# Designing an antibody against a DUF433 protein

Our target is a DUF433 domain-containing protein from the PVC group: MKTKTPTPTPHIWLDETGRAWIDDTNIKVIEVVLDKMRPERWTADQIYEAHDHYLSLAQIYAAFAYYYDHQAEFDEEIERQDRMVEEMRAQSLNSPGRQKLRAMGLIP

Our starting antibody Fv, numbered sequentially along each chain: VH: EVQLVESGGGLVQPGGSLRLSCAASGYTSSKRSIHWVRQAPGKGLEWIGGIRLDDGKTIFSPKFKGRFTISADTSKNTAYLQMNSLRAEDTAVYYCARGDKGSQLGYWGQGTLVTVSS VL: DIQMTQSPSSLSASVGDRVTITCRASSSVYSNFLHWYQQKPGKAPKLLIYSADNLESGVPSRFSGSRSGTDFTLTISSLQPEDFATYYCQQKDYESRIFTFGQGTKVEIK

In silico complex, binder last:
């Protein structure tokens, strides 16, 4: 059972480790922020569709608001995750999955 | 308390059709989706597709598009899987599951067996 | 299609052993939208871990999840008799909205 610490931002609460969550959705704020930061630059409406309407627009905009109120912490974590992903991607350049995508013409 | 109960399974001849039902007991929010997942004997889980309950939009695994359709009657808290042109390889236990709280399937029915045999 | 490759496909272990199961997603995604399910014979799957590393309510603390990029790991720190089951990972691809299960990992007593 998670301990919930409320925040001043509606819909947003913190767990014991300080991670921000959206209501009872089992979706972290950082996951919505990463959706926003995709190369395609998804709007709130596009995120709403991508989650099959599981998240409300109010919840999505609350996640955005919380992000901007705590932007330095989120940007540092996102940057750390990006470095980890690039390291794993470099190690997986000839992986079976990437070879399949290359054969399909979806990546170089 | 939400519970999902599948029904409509049974024995059917190849080429036949069958409609499965997934009845939710208790309250069901329009902000949820219902998914169908099957499991052939001794095999793994295979996602068939799902339906969003607020607008009725369906998504299918490419493998099943064209033979299977998914619908819902929210007034009865029930989703349906219509299966046509059934083959022996469609023999499986068919589960329904509710997609809520992100992309996980947190509530599952107990499954209904469909056997396709002459 | 996003491919989910689990390893191993089966394993035998003794009570008390540490068990590790790996699920590899396509390298095109660095999302942590991966979930783990436990299924016992004749029963429906049960959600075990959501969003890579969060225990579902009522799940024993000997279960844990972790991720490193597209590689996801389920760990049972000290295997118990009730843990003999088949374990599945599952992901949702945001672009296609298709759900994909791994092929499963059967954990047997030996």

Every structure and outcome here is a computed prediction, and none is measured.

## The light-chain loops

Round 1 is light N32H + Y50P. Light N32 grazes target K28 and E31, while light Y50 rests against target N26. Our calculations indicate that the pair is about neutral toward complex formation. The pose shifts and several light CDR2 contacts disappear, which doesn't explain the tie. We keep the starting design as the parent sequence.

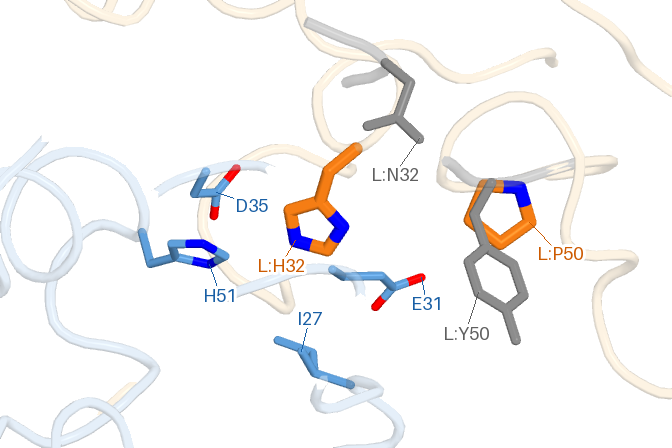
Light N32H + Y50P near target E31, D35 and H51, with old side chains gray, new ones orange and target residues blue. These views use one predicted model apiece and draw its polar contacts as dashes; a bond that most other predictions lack is treated as absent in the text.

Round 2 is light S27A + N54D. Light S27 has no steady partner, and light N54 lies against target W21. Compared with the parent sequence, the predicted binding outcome is a wash. The new aspartate finds no lasting contact in a shifted pose, and neither replacement stays.

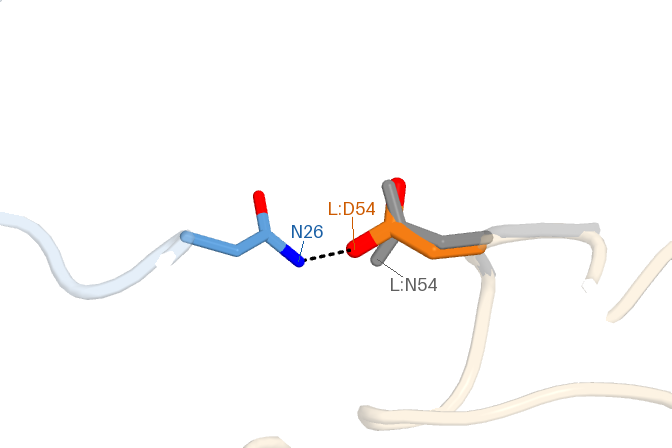
Light N54D near target N26, with the old binder overlaid on the new pose.

Round 3 is heavy K31L + light F33Y. The lysine brushes target H53, Y54 and S56, and the phenylalanine meets target E31 and H51. The pair strengthens predicted binding, so we carry both forward. The leucine makes no steady contact. The tyrosine keeps the ring's partners, adds target I27 and hydrogen-bonds to target D35, so its hydroxyl plausibly contributes.

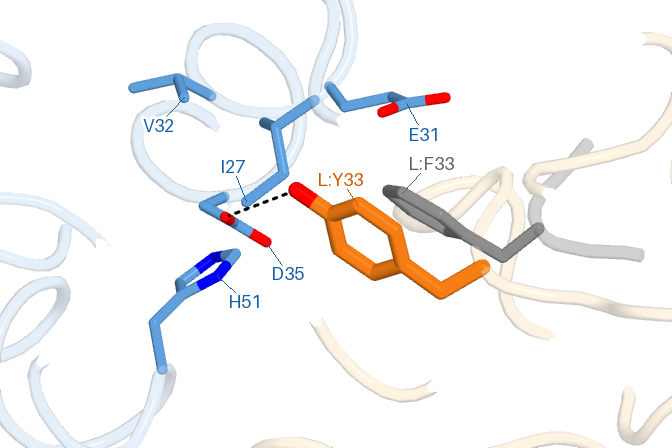
Light F33Y among target I27, E31, D35 and H51.

Round 4 is heavy Q104R + light N32Y. The old residues touch target N26 and E31, respectively. With these replacements, the binder likely ranks far below the parent sequence. No reliable pose emerges, so contacts can't tell us why, and we drop both.

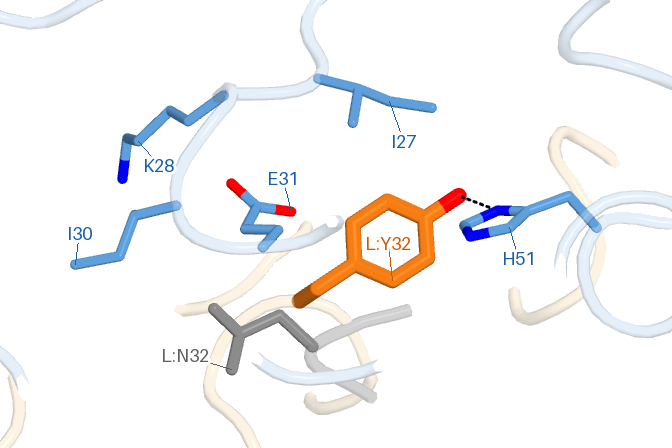
Light N32Y near target K28, I30 and E31.

## Around target R19 and K28

Round 5 is heavy K101G + light N54D. The lysine leans on target N26, while the asparagine hydrogen-bonds to target R19 and touches W21. Under this pair, predicted affinity moves upward, and both join the parent sequence. Light D54 forms salt bridges with target K2, R19 and K28, and the glycine's backbone bonds to target H51. Charge matching looks helpful, but light N54D brings no gain in round 2, so its surroundings probably matter.

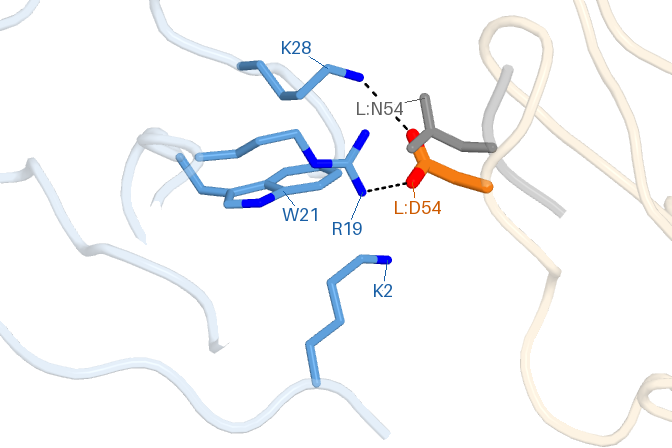
Light N54D among target K2, R19, W21 and K28.

Round 6 is light Y30H + D54Q. The tyrosine lies against target L34, R38 and P39, and the aspartate holds those salt bridges. Now, when it comes to this pair, modelled binding gets worse. The pose shifts, leaving histidine on target E31 and glutamine on target N26. Losing the negative charge is a likely cost, though the smaller ring may share the blame.

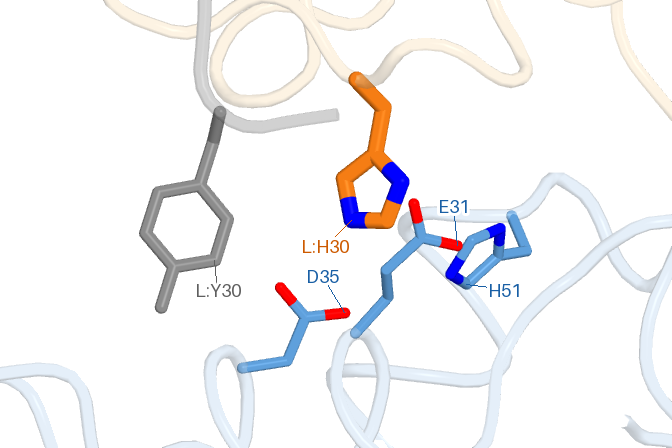
Light Y30H near target E31, D35 and H51, with the old binder overlaid on the new pose.

## Around target H51 and D52

Round 7 is light Y33R + Y94I. Light Y33 contacts target E31 and H51, and light Y94 covers target W42, A50 and H51. Our calculations indicate little effect on complex formation, so the parent sequence stands. Arginine makes salt bridges with target E31 and D35, and isoleucine keeps its predecessor's partners. Perhaps the new bridges only repay the lost ring packing.

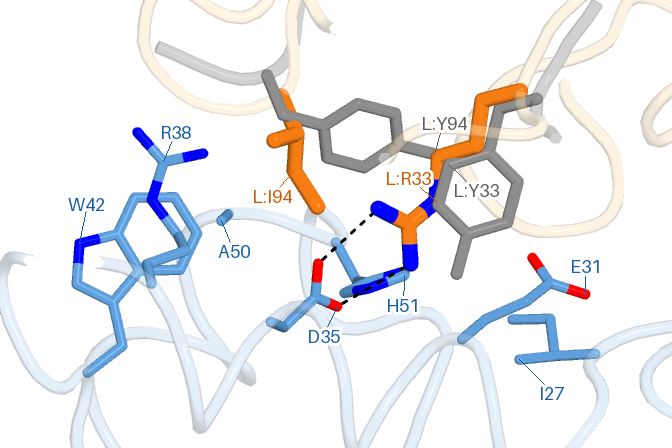
Light Y33R + Y94I near target E31, D35, W42 and H51.

Round 8 is light K92S + Y94L. The lysine pairs with target D52 and bonds to the backbone of target A50, and the tyrosine sits as before. Against the parent sequence, the computed outcome is a wash, and we keep neither. Serine loses the lysine's contacts, while leucine still reaches target W42 and H51. That salt bridge seems dispensable here.

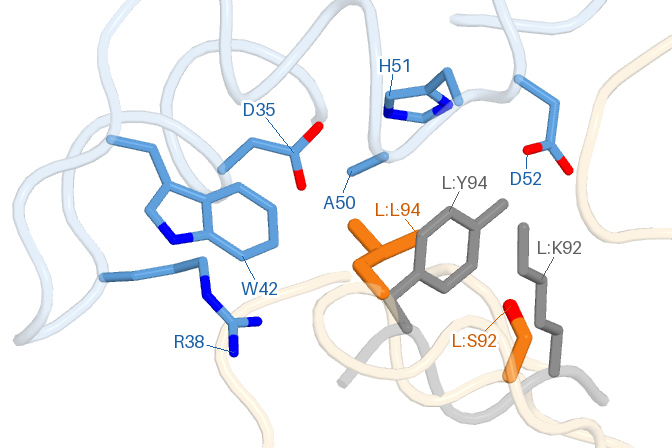
Light K92S + Y94L near target W42, A50, H51 and D52.

Round 9 is heavy R52L + light Y50N. The arginine forms salt bridges with target E49 and D52, and the tyrosine touches and hydrogen-bonds to target N26. The pair weakens predicted binding. Leucine still packs but cannot pair charges, asparagine only skims target N26, and light D54 loses its bridges to target R19 and K28. Either replacement could be responsible.

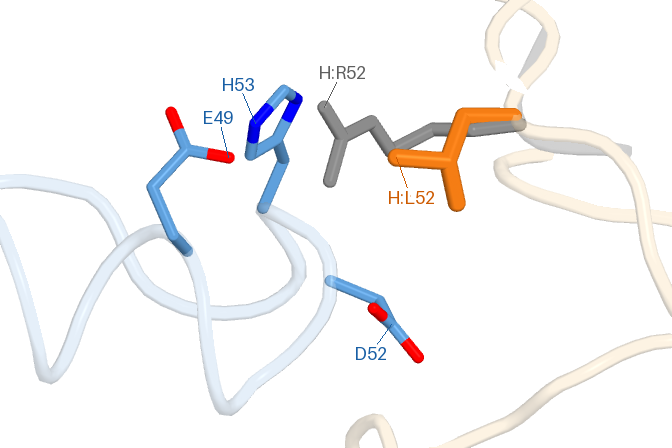
Heavy R52L beside target E49, D52 and H53.

Round 10 is heavy D54S + light N32Y. The aspartate hydrogen-bonds to target H53, and the asparagine hardly reaches target E31. With this pair, the binder likely ranks far above the parent sequence, and we adopt both.

The pose shifts. Heavy S54 hydrogen-bonds to target E49 and D52, acids that may accept serine more readily than another acid. Heavy S33 also bonds to target D52, while heavy R52 gives up its salt bridges. Light Y32 nestles among target K28, I30, E31, L34 and Q81, bonding to the last. The same tyrosine is part of round 4's large loss, so its value seems to depend on the accompanying replacements.

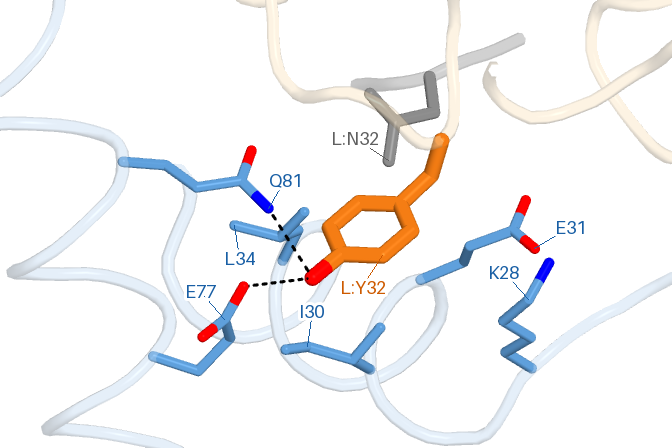
Light N32Y among target K28, I30, E31, L34 and Q81.

## Along target N26 to R38

Round 11 is light Y33H + S51G. The tyrosine rests on target L34, and the serine hydrogen-bonds to target K28. Under these replacements, predicted affinity moves sharply downward. Both interactions go, as do heavy-chain backbone bonds to target D52. New contacts with target V85, M88 and R89 apparently cannot compensate.

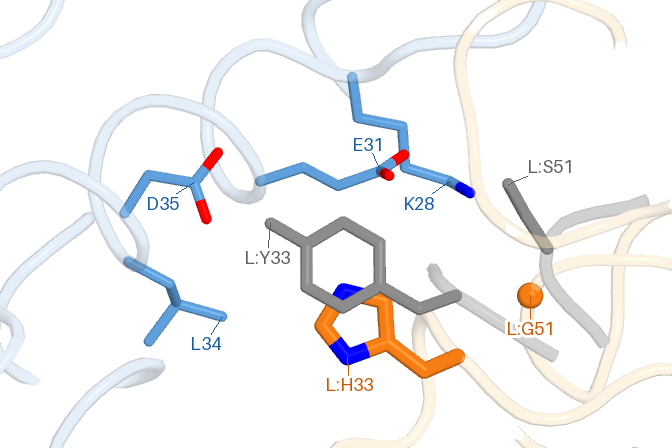
Light Y33H + S51G near target K28 and L34.

Round 12 is light V29Q + Y50Q. The valine grazes target V85, and the tyrosine lies across target W21 and N26. When it comes to this pair, computed binding gets much worse. Light Q50 keeps a hydrogen bond to target N26 but loses W21, and light Q29 brushes target R38 in a shifted pose. That suggests the ring matters here, although the starting design tolerates its loss in round 1.

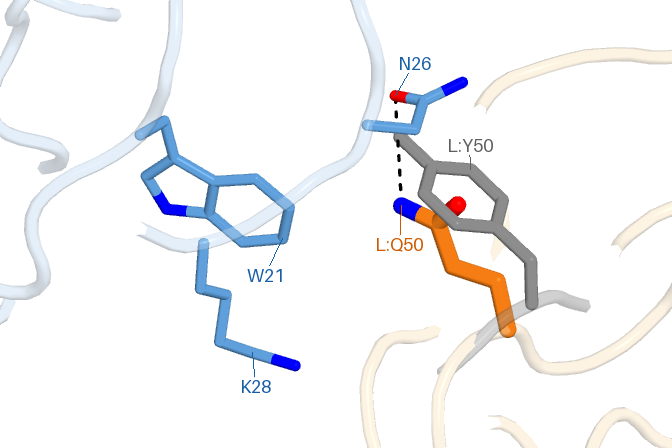
Light Y50Q near target W21, N26 and K28.

Round 13 is light S51K + D53P. The serine bonds to target K28, and the aspartate pairs with target R19. Our calculations indicate that these replacements strongly disfavor complex formation. Lysine finds a salt bridge with target E31, but proline has no steady partner. The pose shifts and heavy S33 lets go of target D52, so the cost may extend across both chains.

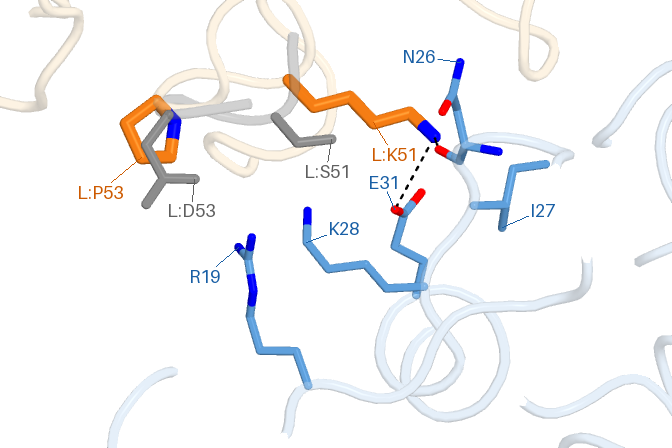
Light S51K + D53P near target R19, N26, K28 and E31.

Round 14 is light Y30L + S51E. The tyrosine contacts target L34, I78 and Q81 and hydrogen-bonds to target D82, while the serine holds target K28. Relative to the parent sequence, the predicted binding outcome is a large loss. The pose is too uncertain to supply a reason.

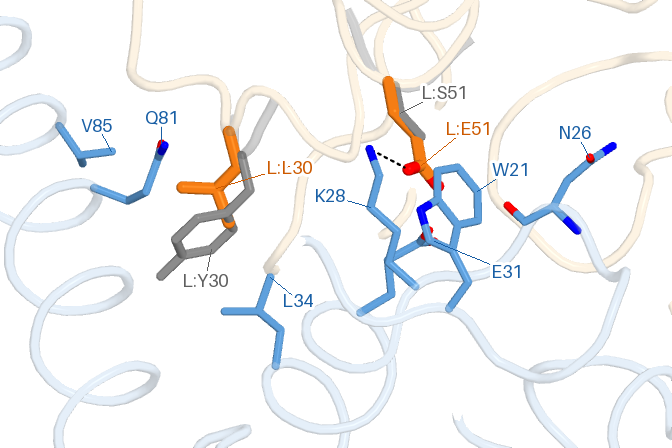
Light Y30L + S51E near target K28, L34 and Q81.

Round 15 is heavy D100A + light Y32R. The aspartate touches target Y54 and makes a backbone hydrogen bond with it, and the tyrosine fills its site by target I30 and Q81. The pair greatly weakens modelled binding. In a shifted pose, alanine scarcely meets target Y54, and arginine pairs with target D35 but sits near the positive target R38. Lost packing and repulsion may both contribute.

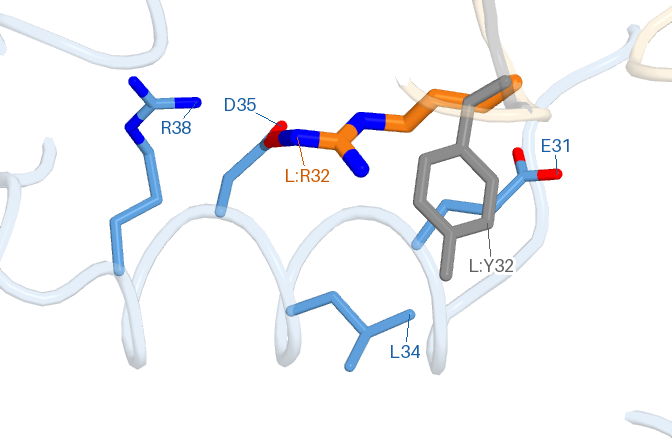
Light Y32R near target E31, D35 and R38, with the old binder overlaid on the new pose.

## The whole interface

The best design comes from round 10 and is predicted to bind far better than the start. It carries heavy K31L + D54S + K101G and light N32Y + F33Y + N54D.

Its sequence: VH: EVQLVESGGGLVQPGGSLRLSCAASGYTSSLRSIHWVRQAPGKGLEWIGGIRLSDGKTIFSPKFKGRFTISADTSKNTAYLQMNSLRAEDTAVYYCARGDGGSQLGYWGQGTLVTVSS VL: DIQMTQSPSSLSASVGDRVTITCRASSSVYSYYLHWYQQKPGKAPKLLIYSADDLESGVPSRFSGSRSGTDFTLTISSLQPEDFATYYCQQKDYESRIFTFGQGTKVEIK

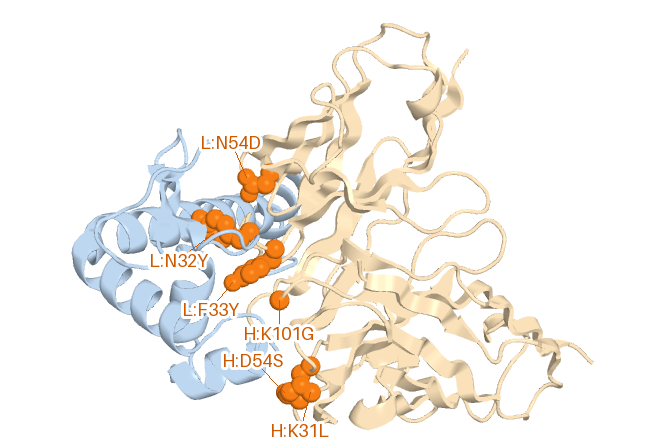
The final complex, with the target pale blue, the binder pale orange and side chains that differ from the start as orange spheres.

So what does this target want? The predictions favor tyrosines at light 30, 32 and 33, against the target helices bearing L34 and Q81, and another at light 50 against target W21 and N26. They favor aspartates at light 53 and 54 facing the basic patch of target K2, R19 and K28, with a small hydrogen-bonding serine at light 51.

On the heavy chain, they favor serines at 33 and 54 around target D52, arginine at 52, and the contact between heavy D100 and target Y54. Because the replacements come in pairs, each preference is an inference.

In this final pose, the predictions argue against giving up those rings or putting a charge at light 32 or 51. They also discourage chasing salt bridges alone: heavy R52 regains its bridges in rounds 12, 13 and 15, yet each design is expected to bind far more weakly.